Substitutions in an antibody Fv against a Thiotrichales BolA-like protein

The starting design is an antibody Fv, made of heavy-chain (HC) and light-chain (LC) variable domains, modelled against a BolA-like protein from Thiotrichales. All structures and binding outcomes described here are computed, not measured.

Target sequence: MTKEQLKDILENSLKNCSADVQSDDNVHFSATIIAEEFNDMPSKVKRQQLVYSKINKYILSGELHAIAMKTIATNEVK

Starting design: VH: QVQLVQSGAEVKKPGASVKVSCKAFGYNFLVFKIHWVRQAPGQGLEWVGWINPYFGTTRYAQKFQGRVTMTRDTSISTAYMELSRLRSDDTAVYYCARLGLNGNTESPSWGQGTMVTVSS VL: DIQMTQSPSSVSASVGDRVTIACQASQYVDNNLNWYQQRPGKAPQLLIYADDKLESGVPSRFSGSGSGTDFTLTINSLQPEDFATYYCQQHYLQIYTFGGGTKLEIK

The predicted pose of the binder on its target:
Amino acid sequence: MTKEQLKDILENSLKNCSADVQSDDNVHFSATIIAEEFNDMPSKVKRQQLVYSKINKYILSGELHAIAMKTIATNEVK
Amino acid sequence: QVQLVQSGAEVKKPGASVKVSCKAFGYNFLVFKIHWVRQAPGQGLEWVGWINPYFGTTRYAQKFQGRVTMTRDTSISTAYMELSRLRSDDTAVYYCARLGLNGNTESPSWGQGTMVTVSS
Amino acid sequence: DIQMTQSPSSVSASVGDRVTIACQASQYVDNNLNWYQQRPGKAPQLLIYADDKLESGVPSRFSGSGSGTDFTLTINSLQPEDFATYYCQQHYLQIYTFGGGTKLEIK
Repeated sequence: MTKEQLKDILENSLKNCSADVQSDDNVHFSATIIAEEFNDMPSKVKRQQLVYSKINKYILSGELHAIAMKTIATNEVK
Repeated sequence: QVQLVQSGAEVKKPGASVKVSCKAFGYNFLVFKIHWVRQAPGQGLEWVGWINPYFGTTRYAQKFQGRVTMTRDTSISTAYMELSRLRSDDTAVYYCARLGLNGNTESPSWGQGTMVTVSS
Repeated sequence: DIQMTQSPSSVSASVGDRVTIACQASQYVDNNLNWYQQRPGKAPQLLIYADDKLESGVPSRFSGSGSGTDFTLTINSLQPEDFATYYCQQHYLQIYTFGGGTKLEIK
């Protein structure tokens, strides 16, 4: 899994989503994720659970080992 | 109301470059991609690419890779498309747009178009 | 990039007719197929998104169907305002492609 592939997957999986994905080894990733679906989710835990639900198959396949997330609702962007 | 306002018509010679601007009004510029779509006279729509205004990241159609550069200035809510090494078949109206939302919370919005004419 | 083949390139029809327009993708685009209407001198307007969902304010005589690689726009009981050019458009994995267009003309 490349950082570009993960970015494309995230942006395709969530409503009005923008992501920036970083990785030095294509195994451990960090992501900043902005999505409209987070507007109704004040809990960061629930936001992360939603993202995990969209990418779980890649975790199970071993293509994605770890992802650290910063989740931002579109109504929180200045 | 959402509005995208583009720069004026351009006439260019083959081999030159053109830079078209698109200023956004009525919404948060940072949270939607800006797409560029062109239409040659009497022809269909052709996607050129998009820019993500928050991150500044881009994606281009393969046909334009290496000739197009998309940028933005977040301080003035403006996106730009620069197309280099122009040729006569680049003559088209160039639109900026907010496209392709999954749902109807935000309808697509299109700029008025910018005519770019490439002639010797 | 995904290729979109749209047919027919033009069609002549009368007010009240039923018209179908086809679009075929070069690969699977699942839930990423839109239909646009464009009148002369105007920007395109979205009719159908996510293959078969009607955009707000669009008359119910417009419908989308199909899945995977094969998609259809149907216009039931054509009205005078429906004479325009129609485009399919896919956006799978954030790559966008339009079909070649179908010009709908009054007979």

Binder residues are marked HC or LC, and numbering runs sequentially along each chain instead of following an antibody scheme. In CDR-H1, HC N28 hydrogen-bonds to the backbone of target V77, and HC L30 and V31 rest against the same residue. HC V31 also meets target T74 and, along with HC F32, target N16. In CDR-H2, HC Y54 and F55 cover the strand surface around target I34, while HC N52 hydrogen-bonds to target S18. Along the target's N-terminal helix, salt bridges join HC K33 to target E11 and HC R59 to target D8, although that arginine also lies near the like-charged target K7. LC L93 and Q94 meet this helix at target N12 and E11, respectively.

Each mutant is built on and compared with the working design, the best one so far, which at first is the starting design.

1. The thing to know about HC Y54E is that it greatly weakens the predicted interaction with the target. The tyrosine lies against target I34 and V77, whereas the glutamate mutant cannot be placed reliably on the target. A charged carboxylate is probably a poor replacement for a ring covering these hydrophobic side chains. The substitution is dropped.

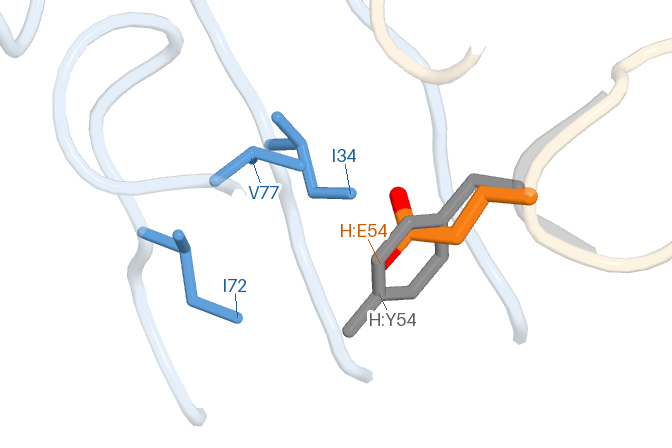
HC Y54E laid onto the working design's pose near target I34, I72 and V77, with the old side chain gray, the new one orange and target residues blue. The close-ups each come from a single predicted structure, whose polar contacts are dashed; the text goes by what most predictions agree on, which may be fewer bonds.

2. The HC V31T mutant is likely to bind the target about as well as the working design. Threonine keeps valine's contacts with target T74 and V77, and its backbone still hydrogen-bonds to target N16. The similar branched shape plausibly explains this tolerance. A new hydrogen bond from HC N102 to the backbone of target N12 brings no net advantage, and valine stays.

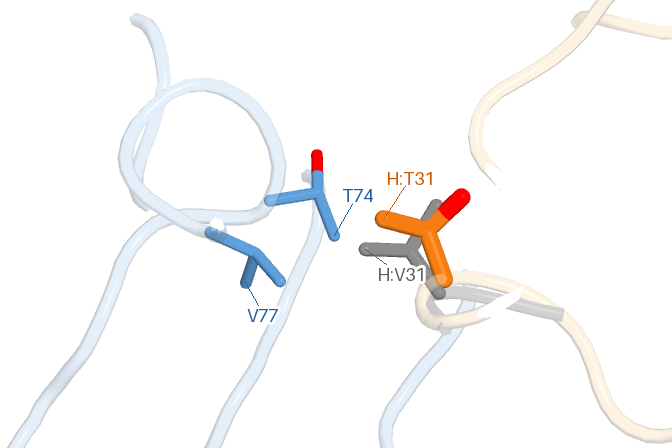
HC V31T beside target T74 and V77.

3. In comparison to the working design, the binder carrying HC F55T + HC T105N shows a large loss of predicted affinity. HC F55 spreads across target S18, A19, D20, T32 and I34, while HC T105 in CDR-H3 only grazes target K15 and E36. The mutant has no dependable binding mode and is set aside. Loss of the broad phenyl surface is the likelier cause, but the pair does not separate the two effects.

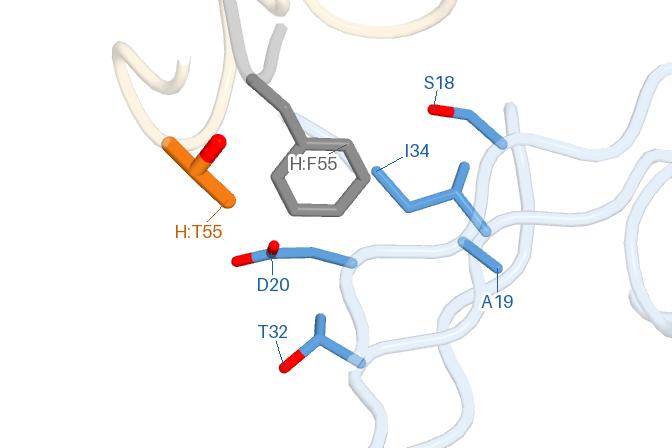
HC F55T with target S18, A19, D20, T32 and I34.

4. The binder is altered by HC N28I + HC N102D. Its predicted grip on the target is thereby greatly loosened. Isoleucine cannot make the side-chain hydrogen bond to the backbone of target V77, and aspartate adds a charge at a CDR-H3 position that only brushed target K15. Either could be responsible, since the modelled complex is too uncertain to show new contacts. Neither is kept.

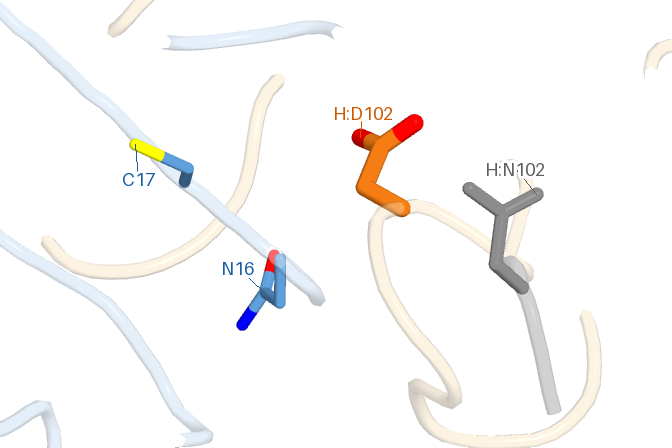
HC N102D overlaid on the working design's pose, with target N16 and C17.

5. Our model suggests that HC N28W + HC F55Q severely hinders recognition of the target. A bulky indole replaces the small amide bonded to the backbone of target V77, and a flexible polar chain replaces the ring lying across the target's strands. Both plausibly remove useful contacts, but no trustworthy arrangement emerges and their shares are unknown. The working design is unchanged.

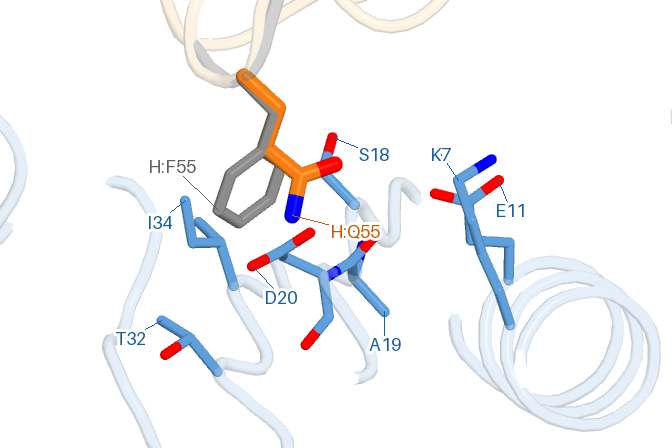
HC F55Q superimposed on the working design's pose, with target residues including S18, A19, D20, T32 and I34.

6. The thing to know about HC F55V is that it sharply weakens the predicted interaction, leaving the binder's position unresolved. Here the phenylalanine is replaced on its own. Valine is hydrophobic too, but presumably too short to span the surface from target S18 to I34. This agrees with the threonine and glutamine mutants, which also lack the broad ring. Phenylalanine is retained.

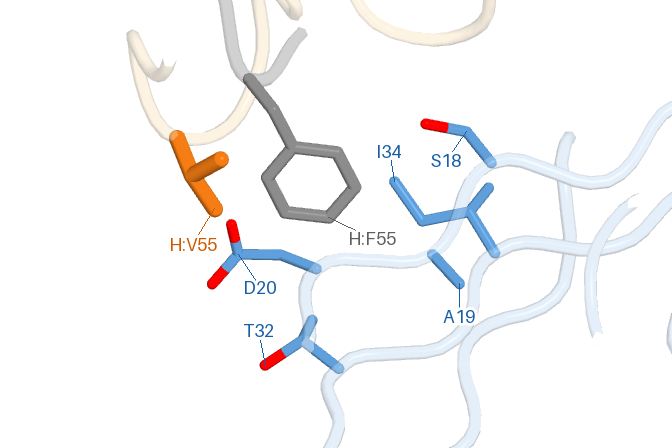
HC F55V facing target S18, A19, D20, T32 and I34.

7. The HC Y54F mutant is expected to bind about as well as the working design. The ring still rests on target I34 and V77, which suggests that the hydroxyl contributes little. Elsewhere, HC N102 gains contact with target N12, HC K33 loses its hydrogen bond to the backbone of target C17, and LC Q94 no longer nestles against target E11. The substitution is not carried forward.

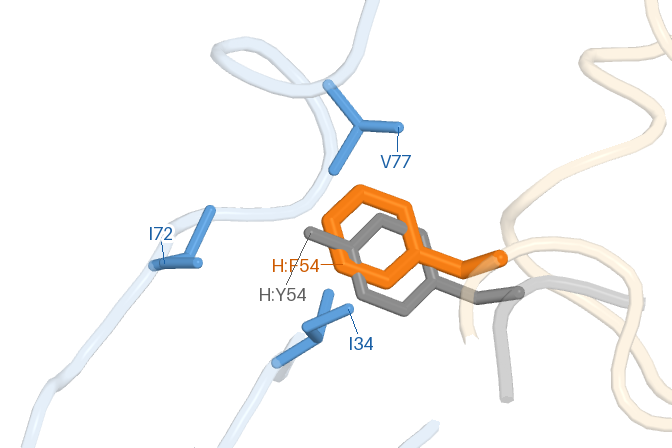
HC Y54F near target I34, I72 and V77.

8. Compared with the working design, the binder carrying HC N28W + HC N102W shows a steep loss of computed affinity. The first asparagine bonds to the backbone of target V77 and the second skims target K15, but with tryptophans there the complex cannot be modelled with confidence. A lost hydrogen bond or crowding at either site could account for this. The pair is discarded.

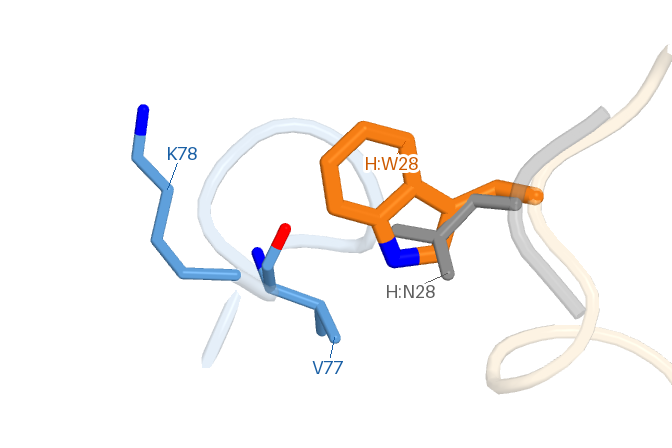
HC N28W next to target V77 and K78.

9. The binder is altered by LC N32Y. Its modelled grip on the target is thereby tightened. The asparagine in CDR-L1 hardly reaches target N12, whereas tyrosine lies against that residue and hydrogen-bonds to its backbone. The longer side chain appears to close a gap beside the helix. HC T105 also gains a hydrogen bond to target E36. This mutant becomes the working design.

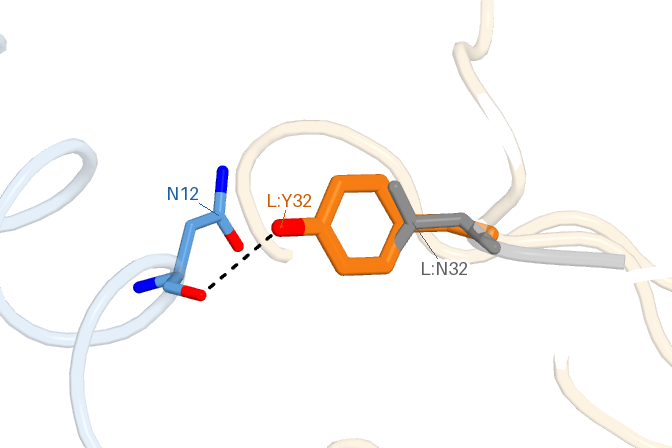
LC N32Y beside target N12.

10. Our model suggests that HC F32N has little effect on recognition of the target. The ring's contact with target N16 gives way to a hydrogen bond with the same residue, while the bond from the HC V31 backbone to target N16 disappears. These changes seem to offset each other, and the phenylalanine stays.

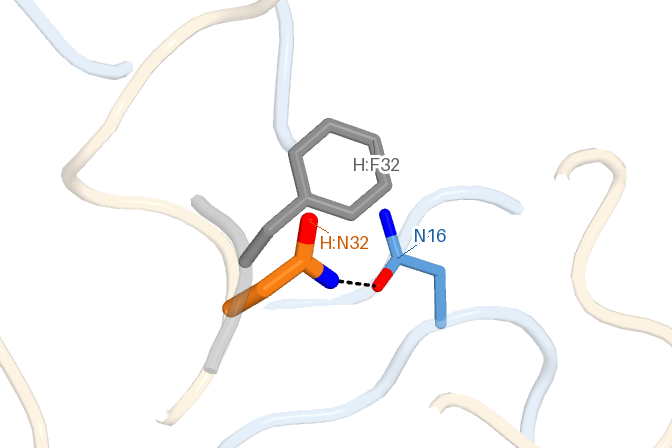
HC F32N beside target N16.

11. The thing to know about HC Y54F, now combined with LC Y32, is that it leaves the predicted interaction essentially alone. Contact with target I34 and V77 persists, although LC Q94 loses a hydrogen bond to target N12. The result again points to the ring as the useful part of HC Y54. The working design does not change.

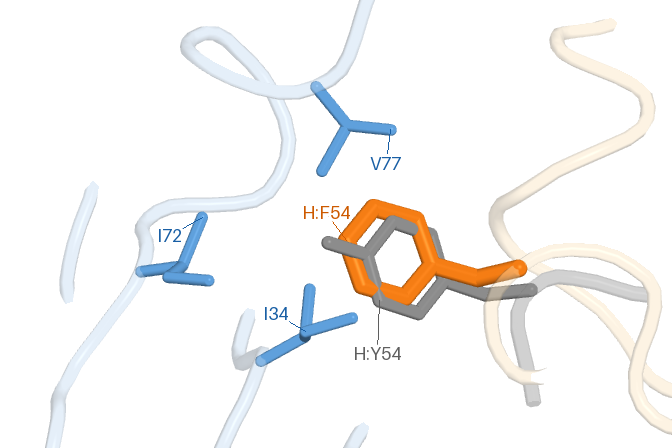
HC Y54F with target I34, I72 and V77.

12. The HC V31L mutant is predicted to bind far more avidly than the working design. Leucine still sits against target T74 and V77, but the backbone hydrogen bond to target N16 is lost and the binder shifts on the target. In CDR-H3, HC L101 now meets target E11, and HC N102 lies against target N12 and hydrogen-bonds to it through its own backbone. In exchange, HC K33 gives up its bond to the backbone of target C17, HC F55 its contact with target S18, and HC R59 its salt bridge with target D8. Since valine-sized threonine made little difference, leucine's extra reach may be what reseats the binder more favorably. The substitution joins LC N32Y in the working design.

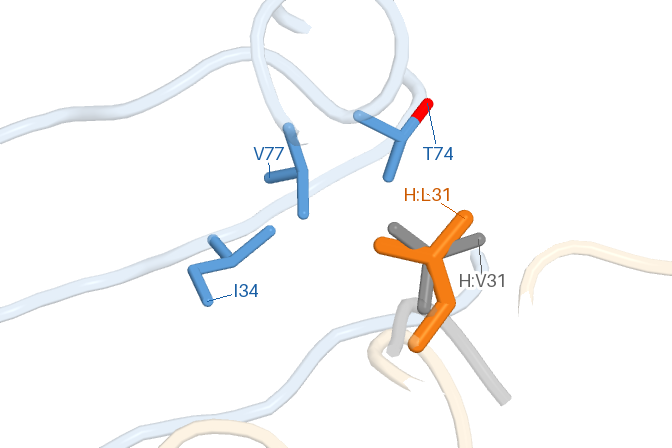
HC V31L among target I34, T74 and V77.

13. In comparison to the working design, the binder carrying HC N28D shows a large loss of predicted affinity. The hydrogen bond to the backbone of target V77 is reduced to a glancing contact, and LC Q94 loses its packing against target E4. Aspartate has nearly the shape of asparagine but is charged and cannot donate a hydrogen bond. The site therefore seems to need a compact, neutral donor, which also fits the paired isoleucine and tryptophan mutants. Asparagine is kept.

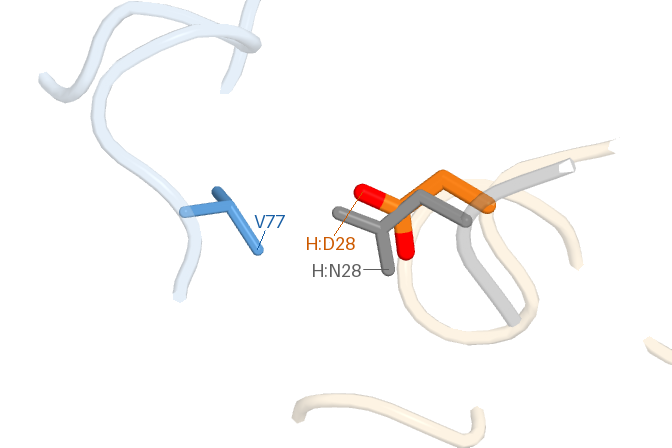
HC N28D next to target V77.

14. The binder is altered by HC Y54R. Its computed grip is thereby loosened considerably, and no reliable placement is found. Like glutamate, arginine would put a charge where the ring covered target I34 and V77. With both charges disfavored and phenylalanine tolerated, this patch appears to prefer an uncharged aromatic partner. Tyrosine remains.

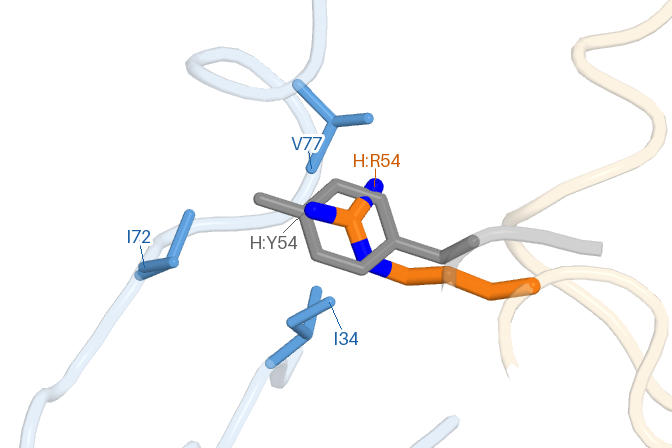
HC Y54R near target I34, I72 and V77.

15. Our model suggests that HC L30R + LC L93I hinders recognition of the target. The arginine keeps contact with target V77, reaches target K78 and hydrogen-bonds to the latter's backbone. In CDR-L3, LC L93 by now rests on target E4 and Q5, with a bond from its backbone to target D8, and isoleucine preserves all of this. The only visible loss is the packing of LC Q94 against target E4, so the contacts explain the result poorly. Neither substitution is adopted.

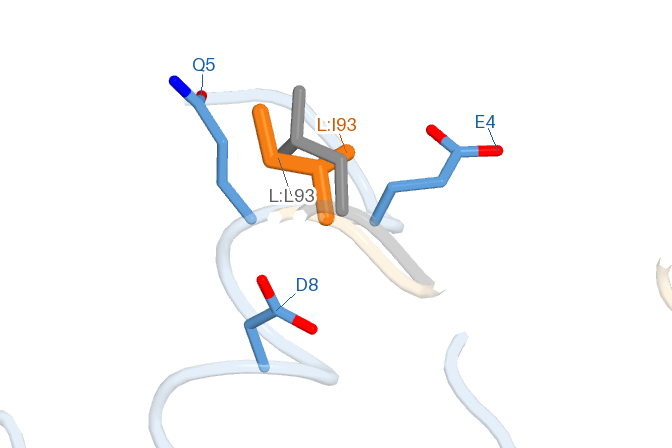
LC L93I with target E4, Q5 and D8.

16. The thing to know about HC G56N + HC G100K is that it strengthens the predicted interaction. Neither position, in CDR-H2 and CDR-H3 respectively, touches the target consistently before or after, but HC N104 gains a hydrogen bond to target N16. Replacing flexible glycines may steady the loops, although this is an inference and neither substitution can be credited alone. Both enter the working design.

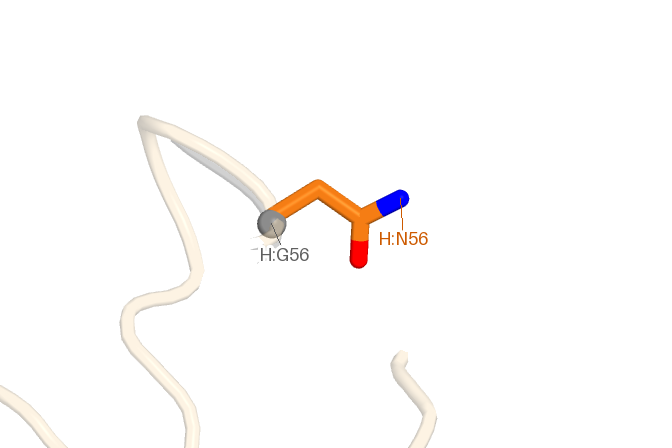
HC G56N, with no target residue close enough to be drawn.

The best design of the series carries HC V31L + HC G56N + HC G100K + LC N32Y. It ranks far above the starting design, and its interface is predicted with confidence.

Final design: VH: QVQLVQSGAEVKKPGASVKVSCKAFGYNFLLFKIHWVRQAPGQGLEWVGWINPYFNTTRYAQKFQGRVTMTRDTSISTAYMELSRLRSDDTAVYYCARLKLNGNTESPSWGQGTMVTVSS VL: DIQMTQSPSSVSASVGDRVTIACQASQYVDNYLNWYQQRPGKAPQLLIYADDKLESGVPSRFSGSGSGTDFTLTINSLQPEDFATYYCQQHYLQIYTFGGGTKLEIK

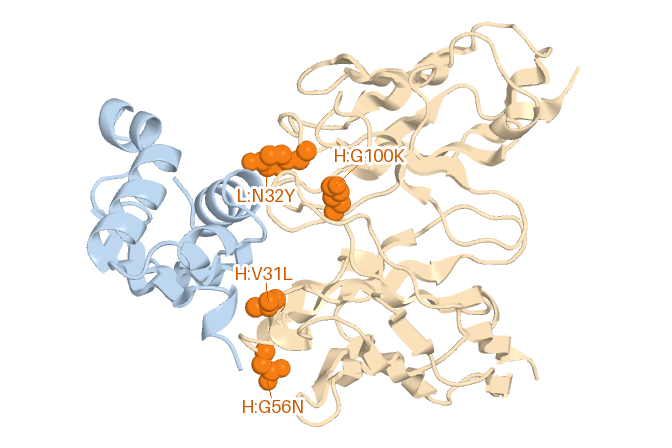
The whole final complex, with the target pale blue, the binder pale orange and the side chains that differ from the start as orange spheres.

Against this target, the predictions favor aromatic and aliphatic cover over the strands and the C-terminal region. That means phenylalanine at HC 55 across target A19, D20, T32 and I34, and tyrosine or phenylalanine at HC 54 against target I34 and V77. Leucine is preferred to the shorter valine or threonine at HC 31, beside target T74 and V77. Asparagine at HC 28 secures this region by bonding to the backbone of target V77.

Along the N-terminal helix, the predictions favor tyrosine at LC 32, which in the final model lies against target D8 and N12. HC K33 pairs with target E11, LC L93 and Q94 add packing and hydrogen bonds, and HC G103 through E106 form a hydrogen-bond network around target N16, though the individual worth of these contacts is not established. Asparagine at HC 56 and lysine at HC 100 are favored together, apparently through an indirect effect.

The predictions argue against a charge at HC 54, a smaller or polar side chain at HC 55, and loss of the amide at HC 28. They also favor judging the interface as a whole, since a mutant can add a hydrogen bond and rank lower, or give up a salt bridge and rank far higher.